A single threonine on the target, a fungal DUF1768-domain protein, sits near the middle of the binding site and is contacted by both helices of an 82-residue minibinder. It offers a side chain to pack against and a backbone to hydrogen-bond with, while a cluster of arginines lies to one side.

Target sequence: MHSKRWHKGYAMPPSTTQARRDEPLYFYGDSRHPHYEFSNFSPHDVEYHGQIYPTAAHLFEAYKFFTTAPEISERIRQLPKPRDALAEALKSELKDLVRADWHDVRVRVMERVLEMKFTQHQELRQILLSTGGRELVNDSTDDVFWGAGQDGKGHNELGKVLMRLRAKLQYGD

Starting binder: SSEEKLRELMSRLAAHLEALARMIPMLEKMIKEAAEKRAASSSSSSSSSERSAAIDIALERRDIQATIEQIIKLAKEIASEV

Predicted complex (target, then binder):
């Protein structure tokens, strides 16, 4: 996956402007991956209800327990790494404490979390807007709902949330 | 033991009360901001923003109500342990 460059000594070819503006942008939750800052795992804290969550992932996972067991939400907030927050929220002994409406609200919660992340970090807001109209793709092979899945046919709901947020920030206050 | 159960119930109650104390100011802020945007705007983009804000406000109100229900339940359980 390497960008192509022309050698000096030719007339500078125009990059294929439409292809670059139309090419998908792939991001993933690994710090070595390009565009890591779009993932929930990037180290951009989020203030919510007067408390600091180390990453969007911490807040998203804590949201599962705010009304049922806020002591678990607080434990998740205190975990050092976003993968620890994910693992904690997935523990079998906590399954019955996940809010009963989670399936109905999880996309809206992701929208709220990411709006906070991208508006509380102005550089991230500008980076998101700089993607123009490009499709944003969560390049997770494991996740069919939030990502593209192994065959690229996943729902990409995380990318869709980011694209809706981009549109909102471009035209709204 | 009865004392251990009571301590656990009181700890859970305190956690829900602290959560509620954070939720109420947030709801007030969301309502205020939505009202300010409505008063300042006559454009079609504001009507999409108004629908988005209404959904978020409704979710926060529902979460506050659910938290209050847990507080009442815990308070009744504590009273039965005394």
């Amino acid at each position: 996956m390497h960008s192509k460059r022309w050698h000096k000594g030719y007339a500078m070819p125009p990059s294929t402007t439409q292809a670059r503006r139309d090419e998908p942008l792939y991001f993933y939750g690994d710090s070595r991956h390009p565009h890591y800052e779009f993932s929930n795992f990037s180290p951009h804290d989020v203030e919510y209800h007067g408390q600091i969550y180390p990453t969007a992932a911490h807040l998203f996972e804590a949201y599962k327990f705010f009304t049922t067991a806020p002591e678990i939400s607080e434990r998740i907030r205190q975990l050092p790494k976003p993968r620890d927050a994910l693992a904690e929220a997935l523990k079998s002994e906590l399954k019955d404490l996940v809010r009963a409406d989670w399936h109905d609200v999880r996309v809206r919660v992701m929208e709220r979390v990411l709006e906070m992340k991208f508006t509380q970090h102005q550089e991230l807001r500008q980076i998101l807007l700089s993607t123009g109209g490009r499709e944003l793709v969560n390049d997770s092979t494991d996740d069919v709902f939030w990502g593209a899945g192994q065959d690229g046919k996943g729902h990409n709901e995380l990318g869709k949330v980011l694209m809706r947020l981009r549109a909102k920030l471009q035209y709204g206050d | 033991s009865s004392e251990e159960k009571l301590r656990e119930l009181m700890s859970r109650l305190a956690a829900h009360l602290e959560a509620l104390a954070r939720m109420i100011p947030m709801l007030e802020k969301m309502i205020k901001e939505a009202a300010e945007k409505r008063a300042a705007s006559s454009s079609s983009s504001s009507s999409s923003s108004e629908r988005s804000a209404a959904i978020d406000i409704a979710l926060e109100r529902r979460d506050i109500q659910a938290t209050i229900e847990q507080i009442i339940k815990l308070a009744k359980e504590i009273a039965s342990e005394v």

All structures and effects here are computed, by comparing modelled interfaces, and none is measured. Mutations are always in the binder, and each mutant is compared with the template, the best design so far.

## Mutant 1: A66V

Ala66, on the binder's second helix, rests against that central threonine, target Thr67. Changing it to valine is predicted to be harmless. Valine makes the same contact, so its extra methyl groups seem to find nothing new. The template stays.

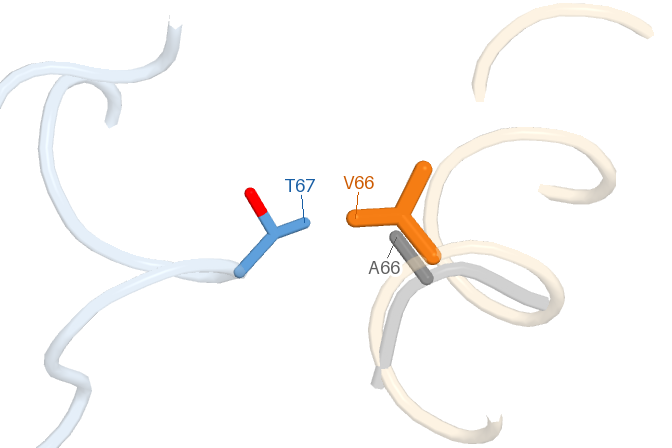
A66V beside target Thr67, with the old side chain gray, the new one orange and target residues blue. Dashes in these pictures mark polar contacts in a single prediction; the text counts only contacts that most of the models share.

## Mutant 2: A15I and R62L

Binder Ala15, on the first helix, grazes target Pro70 and Glu71. Binder Arg62, on the second, forms a salt bridge with target Asp101, although it lies near the like-charged Arg99. Predicted affinity is much lower, and no reliable binding pose emerges. Leucine cannot replace the salt bridge, a plausible cause, but the branched isoleucine may contribute too.

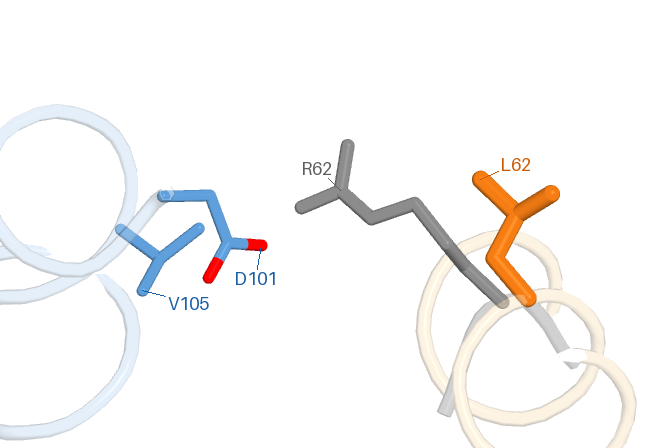
R62L, laid onto the template's pose, with target Asp101 and Val105.

## Mutant 3: K37L and L59F

Binder Lys37 lies against the target's terminal Asp173, while binder Leu59 only brushes target Tyr63, Arg99, Val105 and Arg112. Predicted affinity is essentially unchanged. Phe59 packs against target Tyr63, Val105, Arg108, Val109 and Arg112, but Leu37 makes no lasting contact. Binder Ser52 also loses a hydrogen bond to target Arg108, and binder Asp56 its packing on Arg112. Gains and losses may cancel, and neither mutation is kept.

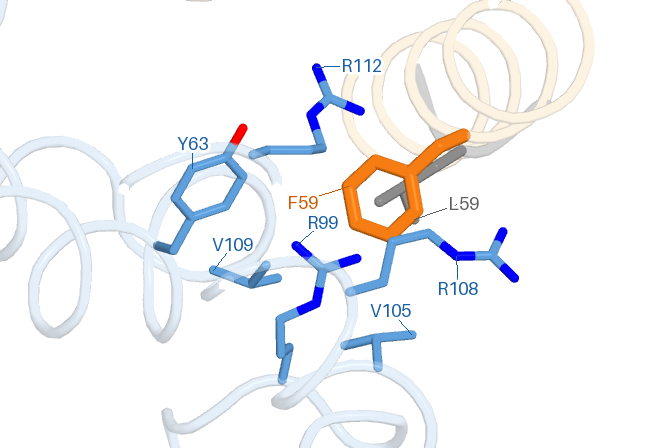
L59F among target Tyr63, Arg99, Val105, Arg108, Val109 and Arg112.

## Mutant 4: A19L

Ala19, on the binder's first helix, touches target Pro70. Leucine here is predicted to be harmless. It reaches target Phe66 as well, yet the template stands: a wider hydrophobic contact need not improve an interface.

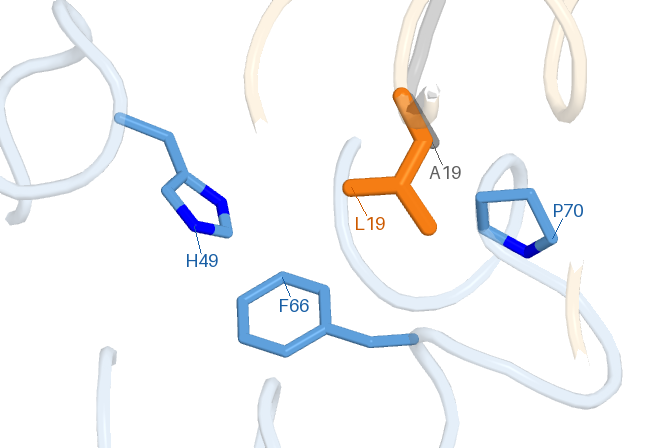
A19L with target His49, Phe66 and Pro70.

## Mutant 5: T67S

The binder has its own Thr67, which just skims target Phe66 and Thr67. Trimming it to serine leaves predicted affinity about level. Serine has no persistent target contact, while binder His16 gains packing on target Thr68. The lost methyl group probably did little, and the template is unchanged.

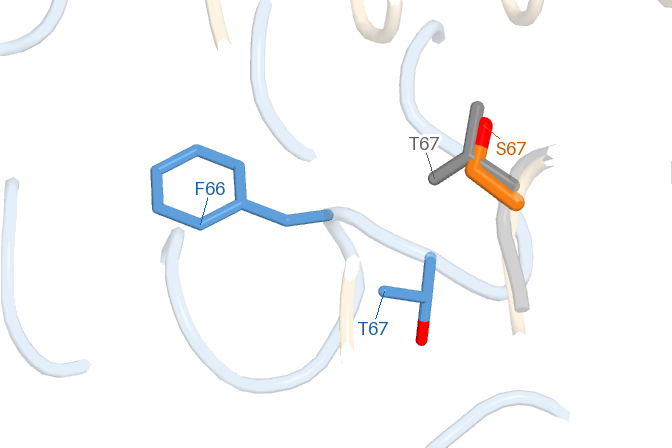
Binder T67S opposite target Phe66 and Thr67.

## Mutant 6: A19Q and Q70N

Binder Ala19 again starts against target Pro70, and binder Gln70 makes glancing contact with target Thr67. Predicted affinity is higher, and this mutant becomes the template. Gln19 packs on target Phe66 and Pro70, while the shorter Asn70 places its amide to hydrogen-bond with the backbone of target Thr67. Since Leu19 reached the same residues without benefit, the new bond is a tempting explanation, but neither mutation is tested alone.

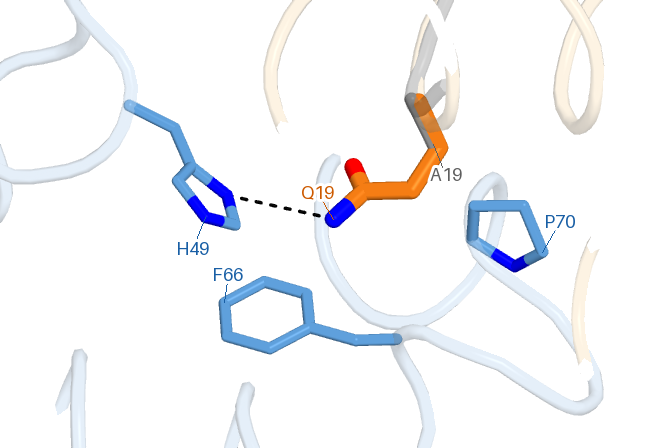
A19Q with target His49, Phe66 and Pro70.

## Mutant 7: H16W and L59Y

Binder His16 hydrogen-bonds to the backbone of target Thr67 and packs on Pro70. Binder Leu59 lightly touches target Arg99, Val105 and Arg112. Together the mutations are predicted to be very harmful. Trp16 lies against target Thr67, Thr68 and Pro70 without the hydrogen bond, Tyr59 meets target Val105 and Arg108, and binder Ala66 comes away from target Thr67. Phenylalanine was tolerated at 59, so the bulky tryptophan is suspect, though tyrosine's hydroxyl could also fit poorly.

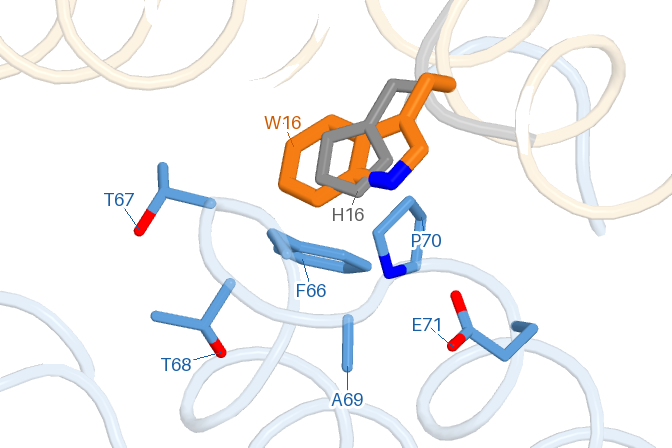
H16W beside target residues Phe66 through Glu71.

## Mutant 8: A15F

In this template, binder Ala15 sits against target Glu71. Phenylalanine makes no appreciable difference to predicted affinity. Its ring spans target Pro70, Glu71 and Glu74, a largely acidic surface that probably offers little reward for an aromatic group. Alanine stays.

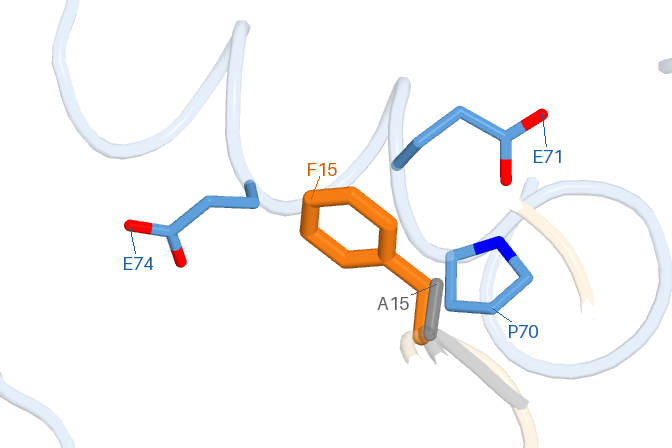
A15F with target Pro70, Glu71 and Glu74.

## Mutant 9: R22E and D63E

Binder Arg22 packs on target His49 and Gln51 and hydrogen-bonds to the latter. Binder Asp63 touches target Thr67 and pairs with Arg99, close to the like-charged Asp101. Predicted affinity falls sharply, and the mutant has no dependable pose. Reversing the charge at 22 could disrupt its contacts, or the longer acid at 63 could misalign the salt bridge; the two cannot be separated.

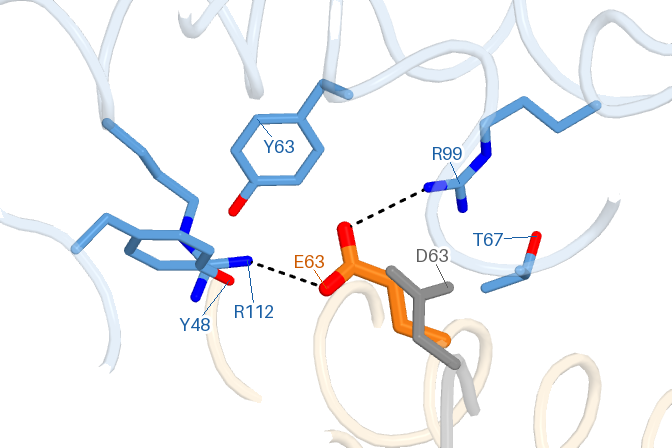
D63E with target Tyr48, Tyr63, Thr67, Arg99 and Arg112.

## Mutant 10: D56N and A66L

Binder Asp56 forms a salt bridge with target Arg108 and packs on Arg112, while binder Ala66 meets target Thr67. This pair is predicted to be harmless. Asn56 only grazes target Arg112 and Glu115, and Leu66 keeps the threonine contact. Binder Ser52 loses its hydrogen bonds to target Arg108, and binder Asp63 stops packing on target Thr67. Binder Leu59, however, settles against target Val105, Arg108 and Val109, perhaps compensating. The template is retained.

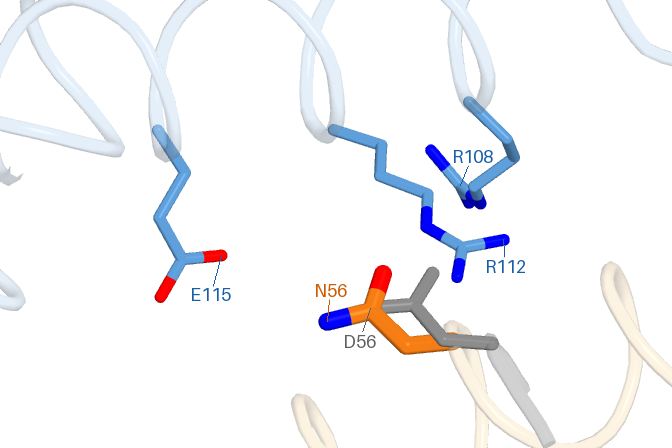
D56N near target Arg108, Arg112 and Glu115.

## Mutant 11: R12Q and E60N

Binder Arg12 is only just in reach of target Glu71, whereas binder Glu60 hydrogen-bonds to target His49 and forms a salt bridge with Arg112. Predicted affinity is lower. Gln12 remains marginal and Asn60 loses steady contact, although binder Ala15 gains packing on target Pro70. The likelier cause is position 60, where asparagine lacks both glutamate's reach and its charge.

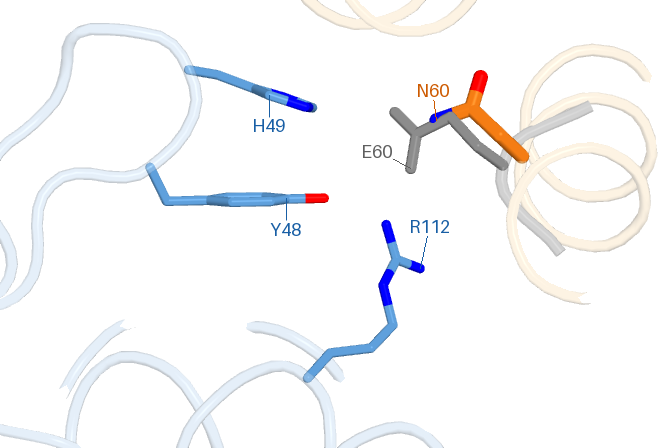
E60N with target Tyr48, His49 and Arg112.

## Mutant 12: M26G

Met26, on the binder's first helix, packs against target Tyr48 and His49. Removing its side chain is predicted to be helpful, and this mutant becomes the template. Gly26 hardly touches target His49; binder Glu60 now packs on that histidine, and binder Arg22 no longer does. Glycine usually destabilizes a helix, but here it may relieve crowding and let the glutamate sit closer.

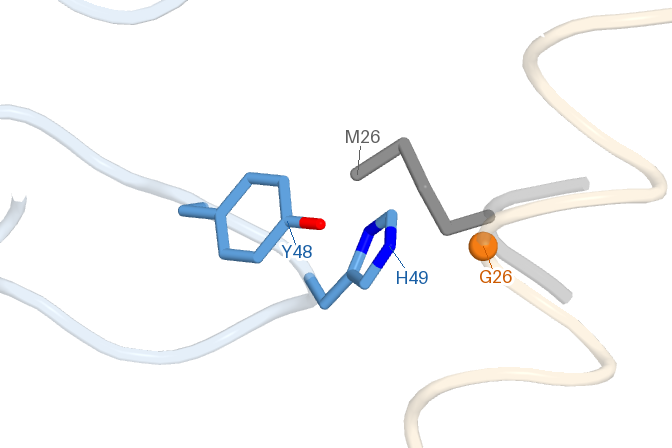
M26G beside target Tyr48 and His49.

## Mutant 13: A15F

This mutation returns on the Gly26 template, where binder Ala15 still contacts target Glu71. Once more, predicted affinity holds steady. The ring covers target Pro70, Glu71 and Glu74 as before, suggesting spare room but little to gain, and it is not kept.

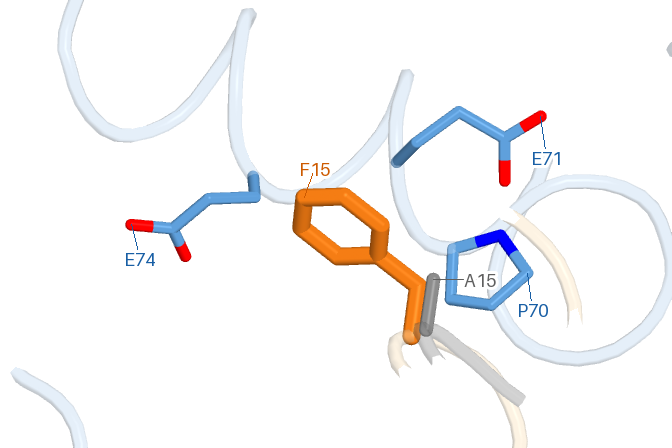
A15F on the Gly26 template, with target Pro70, Glu71 and Glu74.

## Mutant 14: R12I and N70K

Binder Arg12 skims target Glu71, and binder Asn70 hydrogen-bonds to the backbone of target Thr67. The combination is predicted to be harmless, and the template stays. Ile12 remains peripheral, Lys70 merely brushes target Thr67 and Thr68, and binder His16 loses its bonds to their backbones. The contacts do not explain this tolerance, which cautions against crediting Asn70 alone for mutant 6.

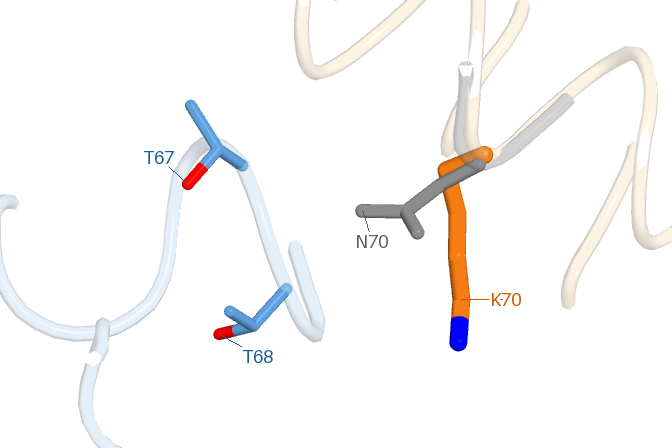
N70K near target Thr67 and Thr68.

## Mutant 15: R22N and D56E

Binder Arg22 packs on and hydrogen-bonds to target Gln51. Binder Asp56 forms salt bridges with target Arg108 and Arg112, near the like-charged Glu115. The mutations are predicted to be harmful. Asn22 scarcely reaches target His49 and Gln51, Glu56 retains only packing on target Arg112, and binder Ser52 loses its backbone bond to target Arg108 and its bond to Lys168. Mutant 10 tolerated losing the charge at 56, so Arg22 may matter more, though glutamate's extra length could also interfere.

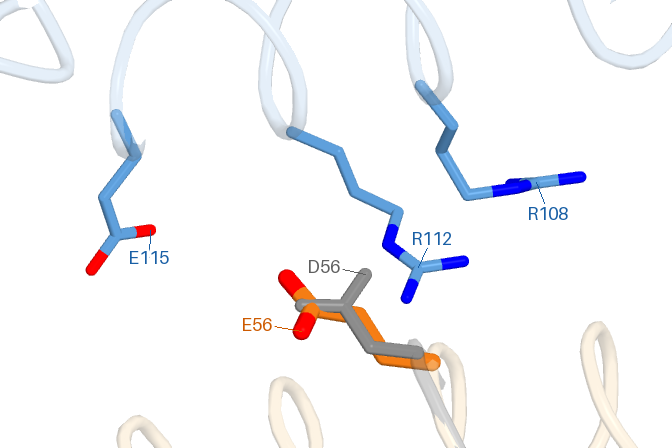
D56E with target Arg108, Arg112 and Glu115.

## What the target wants

The best design is mutant 12, which carries A19Q, M26G and Q70N and has a confidently modelled interface and higher predicted affinity than the start.

Final binder: SSEEKLRELMSRLAAHLEQLARMIPGLEKMIKEAAEKRAASSSSSSSSSERSAAIDIALERRDIQATIENIIKLAKEIASEV

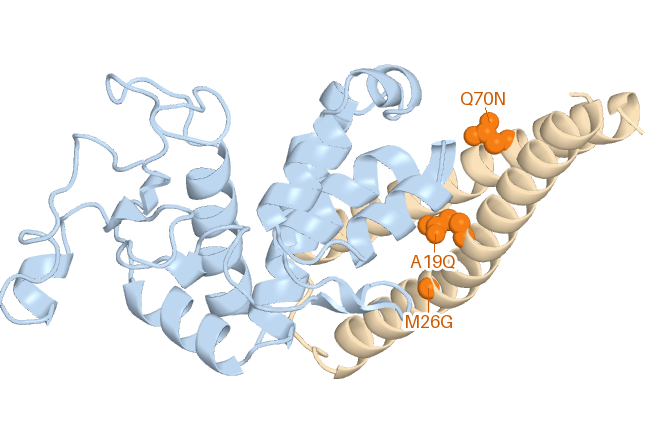
The final complex, with the target pale blue, the binder pale orange and the mutated positions as orange spheres.

The predictions favor a second helix whose charges complement the target's. Binder Asp56 faces target Arg108 and Arg112, Glu60 links target Arg112 with Tyr48 and His49, and Arg62 and Asp63 pair with target Asp101 and Arg99, respectively. Binder Ser52 adds hydrogen bonds to target Arg108 and Lys168, though some of these, like the charge at 56, can be spared.

Elsewhere they favor binder His16 and Asn70 beside the backbone of target Thr67, Gln19 against target Phe66 and Pro70, Arg22 reaching target Gln51, and glycine over methionine at 26. Extra hydrophobic bulk at binder positions 15, 19, 59 or 66 brings no predicted gain. Replacing binder Arg22, Glu60, Arg62 or Asp63, or combining Trp16 with Tyr59, is best avoided, bearing in mind that each of these warnings comes from paired mutations.